# Designing a nanobody against an IclR family regulator

The target is an IclR family transcriptional regulator from Actinomycetes, possibly a single domain of it.

Target sequence: MHFARRDDAYVLYLASREARDTVRVVSRVGRRLPAHLTALGQALLAELTTAEVDAILPAELTALTPHTVTDRTALHAELARTRDRGWALEREQGTPGVSCLSAPVHYRIPATDAISCSMPVASASEQEVARVAKAVVSHTTALASTLRRHGIR

Starting nanobody, numbered sequentially along the chain: QVQLQESGGGLVQAGGSLRLSCAASGSISSNNMMGWYRQAPGKEREFVATILTGGTTAYADSVKGRFTISRDNAKNTVYLQMNSLKPEDTAVYYCAVIDLDPLTNEPIGLYWGQGTQVTVSS

Modelled complex:
């Protein structure tokens, strides 16, 4: 799992936990990645209005893979789906063969921090996505509640 | 990197007591939260208790009055004294550290232990 913060059009990877279920992606701690192509970034951009997202993102969106969503209309459709379900899912948009799922940590409104989980795209069935989504949302909910109980905002 | 080592789990009869310990090693700031979360089979992970470096505590309603969290800042170790245990306390208990920026008080790290089993028989 990764813990990250949005800074304008980028996410900054702050921490990772190597789970007993091994994440096959190299640690991204200390990296800055474009928000639009990461599940972390999509979860946090979905906290904003369409106008706020458009003010933050560059006119041309970087593609890292053939699957990266670079069309602004398609991105906003994905962010709308993210808002509706409460978590972001991206498939191979940043790294071939890797799918990521992320949810925001609501100790701030709008959230600036998120947690993500990576999985092989080949393992990202509807059932596995649902299982991972529940786990990620459980972690973000627990963290947010703890931070709010101690007055951190 | 932060490594967490939990101990003190086990099997106990209802009404009994256990004391969990978790030692954190590695680089954490002087401003952090240490705490315990638990997960029963088929259930979501739930908050149990946390303690700040300064000693401020928070507890889940289900454990207030029965569980006491404490810490030794010199050893970076958190403890959970669990008294009056009930069968519904049966779970895997996870140690957690939430590292905080000393200047901004923002979370900058989240670390989990591997968990220790607590089983309360009726």
């Amino acid at each position: 799992m990764h813990f990250a913060r949005r800074d304008d059009a980028y996410v900054l990877y702050l921490a990772s936990r190597e789970a007993r279920d091994t994440v096959r992606v190299v640690s991204r701690v200390g990296r800055r990645l474009p928000a639009h192509l990461t599940a972390l970034g999509q979860a946090l951009l979905a906290e904003l209005t369409t106008a706020e997202v458009d003010a933050i993102l560059p006119a041309e969106l970087t593609a890292l893979t053939p699957h990266t969503v670079t069309d602004r209309t398609a991105l906003h459709a994905e962010l709308a789906r993210t808002r509706d379900r409460g978590w972001a899912l991206e498939r191979e948009q940043g790294t071939p063969g890797v799918s990521c799922l992320s949810a925001p940590v609501h100790y701030r409104i709008p959230a600036t921090d998120a947690i993500s989980c990576s999985m092989p795209v080949a393992s990202a069935s509807e059932q596995e996505v649902a299982r991972v989504a529940k786990a990620v949302v459980s972690h973000t909910t627990a963290l947010a509640s703890t931070l709010r109980r101690h007055g951190i905002r | 990197q932060v490594q967490l080592q939990e101990s003190g789990g086990g099997l106990v009869q209802a009404g009994g007591s256990l004391r969990l310990s978790c030692a954190a090693s590695g680089s954490i700031s002087s401003n952090n939260m240490m705490g315990w979360y638990r997960q029963a089979p088929g259930k979501e992970r739930e908050f149990v208790a946390t303690i700040l470096t300064g000693g401020t505590t928070a507890y889940a309603d289900s454990v207030k009055g029965r569980f006491t969290i404490s810490r030794d800042n010199a050893k970076n170790t958190v403890y959970l004294q669990m008294n009056s245990l009930k069968p519904e306390d049966t779970a895997v208990y996870y140690c957690a550290v939430i590292d905080l920026d000393p200047l901004t008080n923002e979370p900058i790290g989240l670390y989990w232990g591997q968990g220790t089993q607590v089983t309360v028989s009726s």

All structures and outcomes here are model predictions, and none has been tested by experiment.

## T53V/I98V

What happens when the binder's Thr53 and Ile98 both become valine? Thr53, in CDR2, has no stable contact with the target, while Ile98, in CDR3, rests against the target's helical Leu143 and Thr146.

The variant is predicted to be harmful, so the starting design remains the running best. Val53 makes no stable contact either, and Val98 only grazes the target's Leu143 and Leu147. The shorter side chain at 98 may leave this patch underfilled, though the two mutations are not separated.

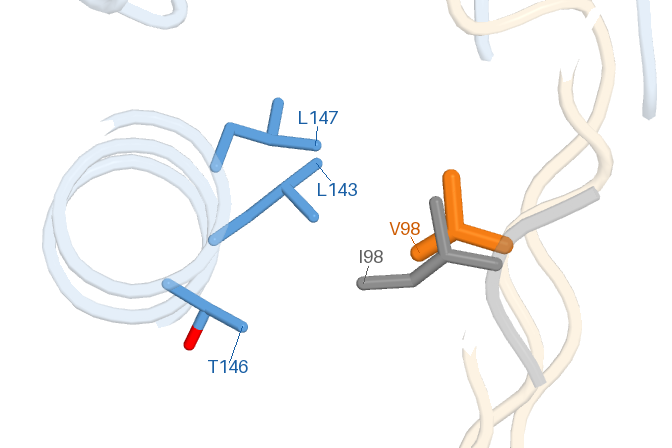
I98V beside the target's Leu143, Thr146 and Leu147, with the old side chain in gray, the new one in orange and target residues in blue. Throughout, dashed lines are the polar contacts of just the one model drawn; some don't hold up in repeat predictions, and the text doesn't count them.

## I98W/E106T

How does CDR3 respond to tryptophan at 98 and threonine at 106? Ile98 sits on the target's Leu143 and Thr146, and the binder's Glu106 forms salt bridges with the target's Arg5 and Arg108.

This pair is predicted to be very harmful and is dropped. No reliable binding pose emerges. Tryptophan may be too large for the space against the helix, and threonine cannot form salt bridges, but either change could be responsible.

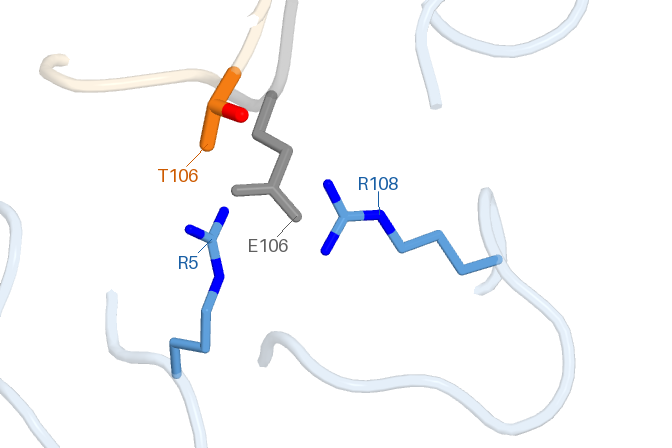
E106T with the target's Arg5 and Arg108.

## I108F

What does phenylalanine do in place of the binder's Ile108? This CDR3 residue lightly brushes the target's Phe3, Arg5, Leu14 and Ala15, all in strands.

The mutation is predicted to be strongly harmful and is not kept. The binder's placement becomes uncertain. Light contact evidently need not mean spare room, and a rigid aromatic ring may fit poorly against these strands.

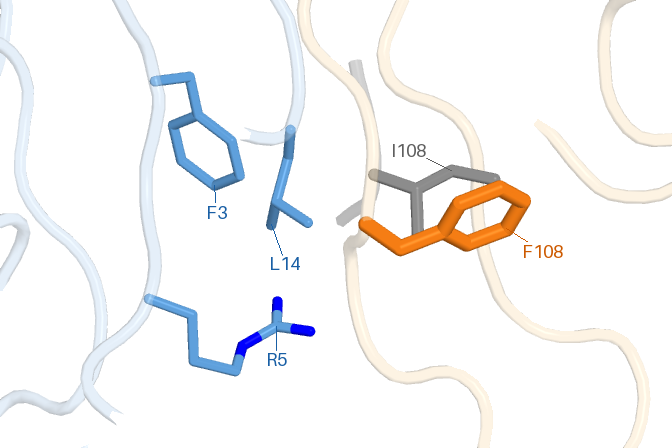
I108F near the target's Phe3, Arg5 and Leu14.

## T50R/L110F

How does the binder fare with arginine at 50 and phenylalanine at 110? Thr50, in CDR2, lies against the target's Thr146 and hydrogen-bonds to its His150. Leu110, in CDR3, contacts the target's Leu143.

Together they are predicted to be very harmful, and the starting design stays. The model finds no dependable pose. Both mutations add bulk where the binder already meets the helix, so crowding at either site is plausible.

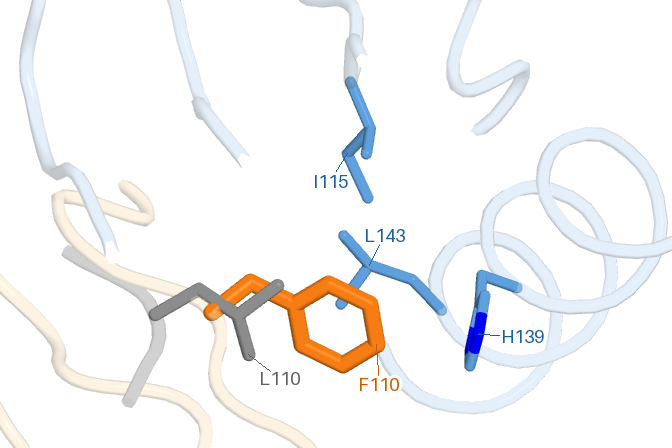
L110F among the target's Ile115, His139 and Leu143.

## T56N/I108L

What comes of asparagine at binder position 56 and leucine at 108? Thr56, in CDR2, just reaches the target's His150, and Ile108 skims its Phe3, Arg5, Leu14 and Ala15.

The variant is predicted to be helpful and becomes the running best. Both new residues still make only faint contact. The binder's Tyr111 now settles on the target's Ala15, while its Tyr59 loses a backbone hydrogen bond to the target's Arg149. Leucine's different branching may suit the loop, but the contacts do not clearly explain the gain or assign it to one mutation.

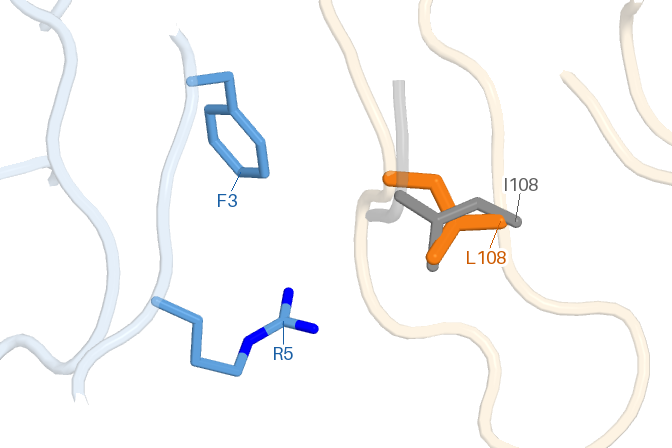
I108L next to the target's Phe3 and Arg5.

## I98D/L108Y

What follows from placing aspartate at 98 and tyrosine at 108 in CDR3? Ile98 covers the target's Leu143 and Thr146, and the binder's Leu108 lightly touches the target's Phe3, Leu14 and Ala15.

The combination is predicted to be severely harmful and is set aside. No trustworthy pose is found. Burying a negative charge against leucine is generally costly, and tyrosine brings a ring to the site where phenylalanine fared badly. Either or both could matter.

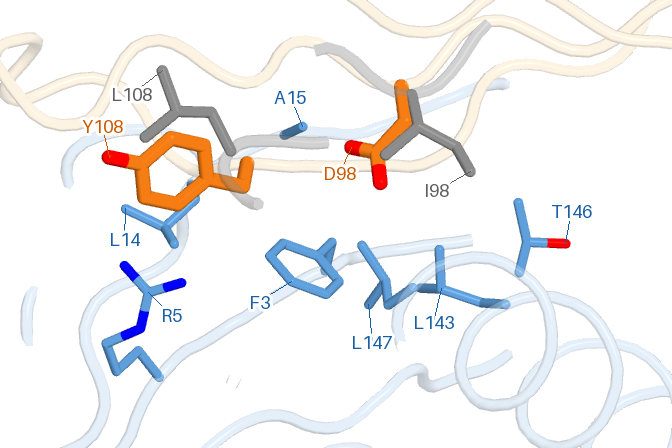
I98D/L108Y laid onto the earlier design's pose, with the target's Phe3, Leu14, Ala15, Leu143 and Thr146.

## L52Q/E106R

What if the binder's Leu52 becomes glutamine and its Glu106 becomes arginine? Leu52, in CDR2, leans on the target's His150, and Glu106 pairs with the oppositely charged Arg5 and Arg108 of the target.

This variant is predicted to be helpful, and both mutations join the running best. Gln52 makes only slight contact with His150, which the binder's Thr50 now packs against. Arg106 still lies along the two target arginines, despite their like charge, and adds a hydrogen bond to the target's Thr112 and a salt bridge to its Asp113. These new partners may outweigh the repulsion, although Gln52 could also contribute.

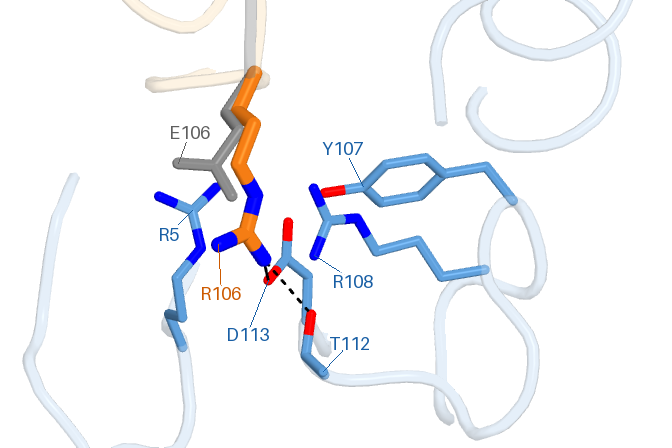
E106R with the target's Arg5, Tyr107, Arg108, Thr112 and Asp113.

## I51T/L110R

How do threonine at binder position 51 and arginine at 110 perform? Ile51, in CDR2, has marginal contact with the target's His150, and Leu110 sits against the target's Leu143.

The pair is predicted to be very harmful and is discarded. The complex cannot be modelled with confidence. Arginine would put a charge on a nonpolar contact, and since Ile51 usually points into a nanobody's core, threonine might also unsettle CDR2.

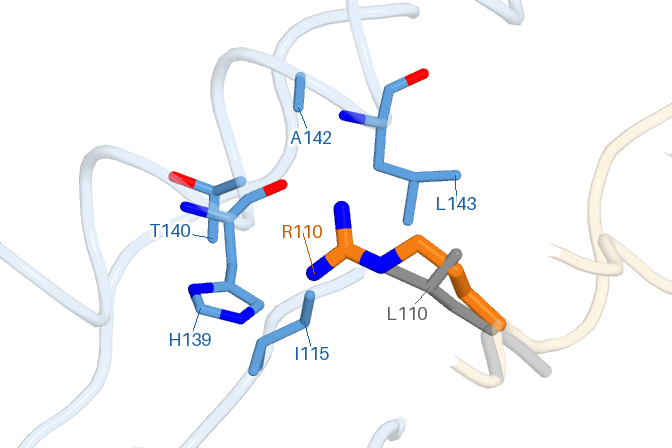
L110R laid onto the earlier design's pose, near the target's Ile115, His139 and Leu143.

## Q52N/G109W

What is the effect of shortening the binder's Gln52 to asparagine and replacing its Gly109 with tryptophan? Gln52 grazes the target's His150, and Gly109, in CDR3, lies at the edge of contact with the target's Phe3 and Ala15.

The result is predicted to be strongly harmful, so neither mutation is kept. Asn52 packs against His150 and Trp109 against Ala15, while the binder's Ala58 loses His150. These contacts do not explain so large a drop. One possibility is that the loop needs glycine's backbone freedom.

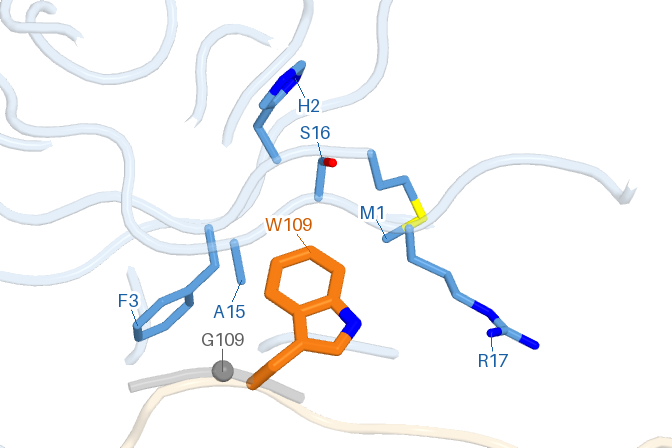
G109W near the target's Phe3, Ala15, Ser16 and Arg17.

## R106E/L108I

What happens when binder positions 106 and 108 return to their starting glutamate and isoleucine? Arg106 engages the target's Arg5, Arg108, Thr112 and Asp113, and Leu108 brushes its Phe3, Leu14 and Ala15.

The reversal is predicted to be very harmful, and the running best stands. The binder shifts to a different pose, with Glu106 meeting the target's His2, Cys100 and Ser118, and Ile108 just touching its Arg31 and Leu33. Both residues were compatible with the original pose in the starting design, so their effect seems to depend on the accompanying Gln52 and Asn56.

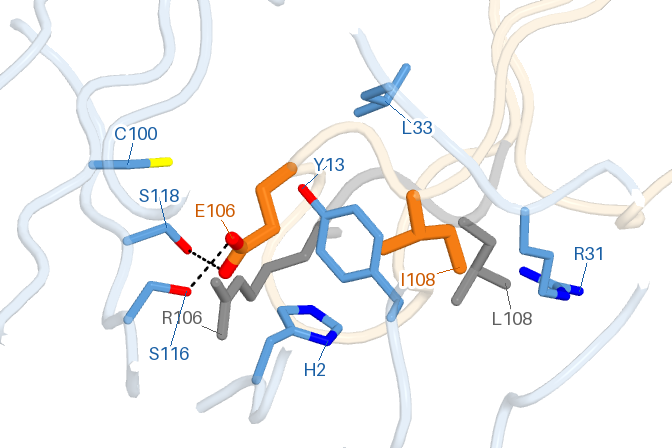
R106E/L108I with the old binder laid onto the new pose, near the target's His2, Arg31, Leu33, Cys100 and Ser118.

## A58G/Y59D

How does CDR2 respond to glycine at 58 and aspartate at 59? Ala58 contacts the target's Arg149 and His150, and the backbone of Tyr59 hydrogen-bonds to that same arginine in this model.

The variant is predicted to be harmless but no real improvement, so it is not carried forward. Gly58 retains only a trace of contact with His150, while Asp59 keeps the hydrogen bond, which needs no particular side chain. Framework contacts gained at the target's Lys134 and Ser138 may offset losses at its Ala142 and Thr146.

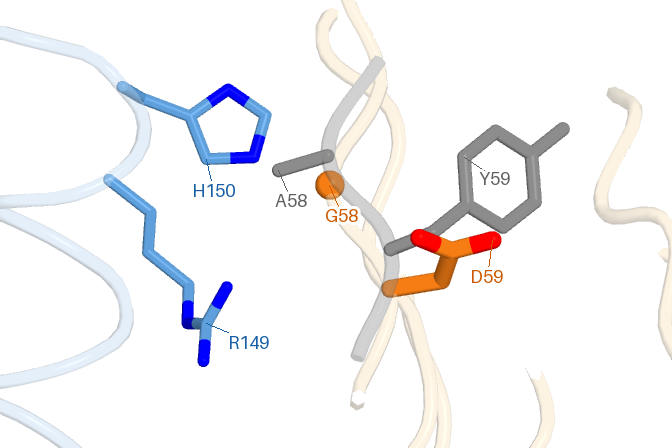
A58G/Y59D beside the target's Arg149 and His150.

## R106Q

What does neutral glutamine do in place of the binder's Arg106? The arginine sits close to the target's Arg5 and Arg108 and bonds with its Thr112 and Asp113.

The mutation is predicted to be harmful and is left out. Gln106 still packs against both arginines but loses the hydrogen bond and the salt bridge. This single change suggests that reaching Thr112 and Asp113 is worth more than relieving the repulsion.

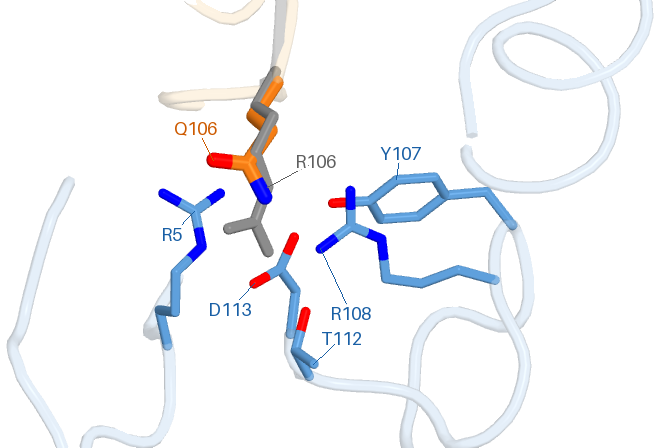
R106Q with the target's Arg5, Arg108, Thr112 and Asp113.

## N105W/R106W

What about tryptophans at both 105 and 106 in CDR3? Asn105 rests on the target's Ile152, and Arg106 bonds with the target's Thr112 and Asp113 while lying along its Arg5 and Arg108.

This variant is predicted to be severely harmful and is dropped. It yields no reliable pose. Tryptophan cannot pair with Asp113 as arginine does, and adjacent large rings may distort the loop, though their separate effects are unknown.

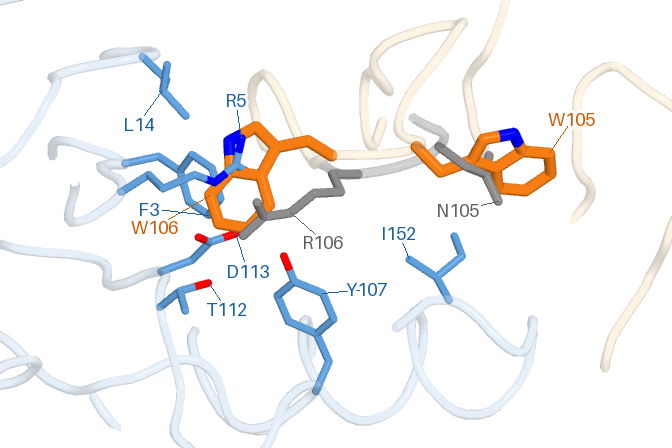
N105W/R106W laid onto the earlier design's pose, with the target's Arg5, Thr112, Asp113 and Ile152.

## L110P

How does proline fare at binder position 110? The leucine there contacts the target's Leu143.

The mutation is predicted to be helpful and enters the running best. Pro110 keeps Leu143 and also meets the target's Phe3. The binder's framework Arg45 gains a backbone hydrogen bond to the target's Ser138 and contact with its His139, while the binder's Trp112 loses the target's Ala142. Proline's compact, nonpolar ring probably fits well between strand and helix, and may also stiffen CDR3.

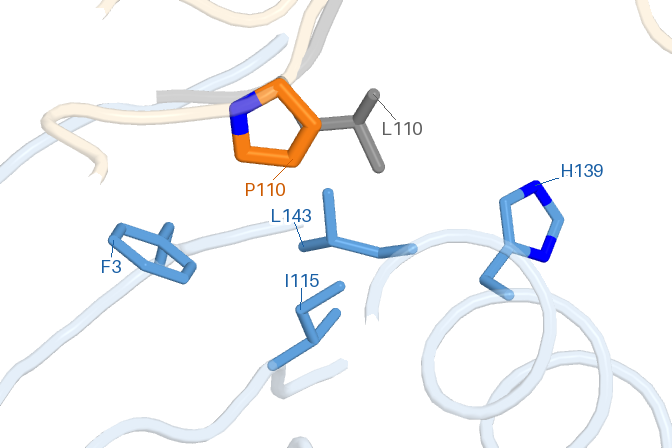
L110P among the target's Phe3, Ile115, His139 and Leu143.

## L108Y

What does tyrosine at binder position 108 do on its own? Leu108 makes light contact with the target's Phe3, Leu14 and Ala15.

It is predicted to be very harmful and is not adopted. Tyr108 skims the same residues, and the binder's Met33, in CDR1, loses the target's Ile152. The contacts say little about the size of the drop, but together with I108F it suggests that this site disfavors aromatic rings.

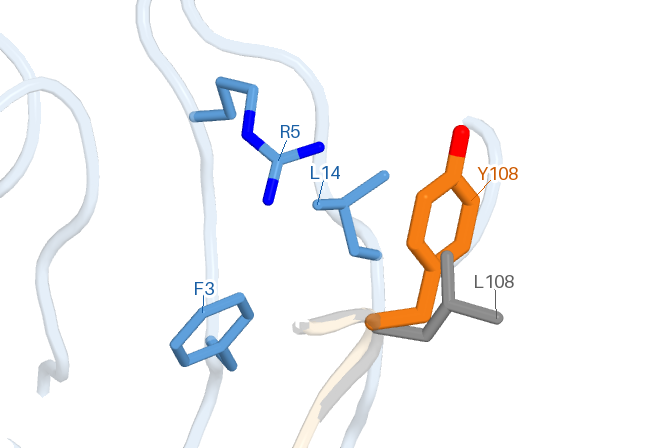
L108Y near the target's Phe3, Arg5 and Leu14.

## T50I/L100I

What results from isoleucine at binder positions 50 and 100? Thr50 packs against the target's Thr146 and His150 and hydrogen-bonds to the histidine. Leu100, in CDR3, touches the target's Ile152.

The pair is predicted to be strongly harmful, leaving the running best unchanged. Ile100 keeps its contact, but Ile50 has no hydroxyl for the hydrogen bond and only grazes its partners. The binder's Met33 and Ala58 also lose contacts. Position 50 is the likelier cause, though it is not tested alone.

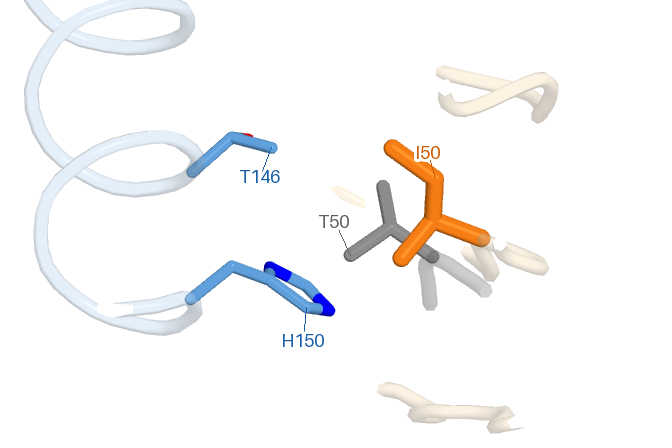
T50I beside the target's Thr146 and His150.

## The overall best design

The best design carries L52Q/T56N/E106R/I108L/L110P. It is predicted to be far better than the start, with a confidently modelled interface.

Its sequence: QVQLQESGGGLVQAGGSLRLSCAASGSISSNNMMGWYRQAPGKEREFVATIQTGGNTAYADSVKGRFTISRDNAKNTVYLQMNSLKPEDTAVYYCAVIDLDPLTNRPLGPYWGQGTQVTVSS

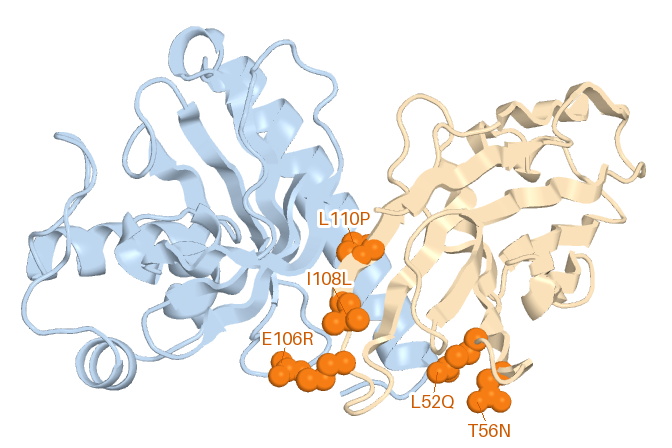
The final complex, with the target in pale blue, the binder in pale orange and side chains that differ from the start as orange spheres.

## What this target wants from a binder

The predictions favor close coverage of the target's helix from Ser138 to His150. The binder's framework Tyr37, Arg45, Phe47 and Trp112 line this face, and its Met33 and Leu100 cover the target's nearby Ile152. A small hydrogen-bonding residue at binder position 50 appears to suit the target's His150, and a medium nonpolar one such as Ile98 its Leu143 and Thr146.

In CDR3, the predictions favor arginine at 106, long enough to reach the target's Thr112 and Asp113, and proline at 110, spanning its Phe3 and Leu143. The binder's Pro107, never varied, contacts the target's Phe3, Tyr107 and Leu147 and makes a backbone hydrogen bond to its Arg5. An aliphatic residue is preferred at binder position 108, while 58 and 59 appear tolerant.

The clearest things to avoid are an aromatic ring at binder position 108 and trading Arg106 for glutamine. Large or charged replacements at 50, 98 and 110, and tryptophan at 105, 106 or 109, also look unfavorable, although that evidence comes only from paired mutations.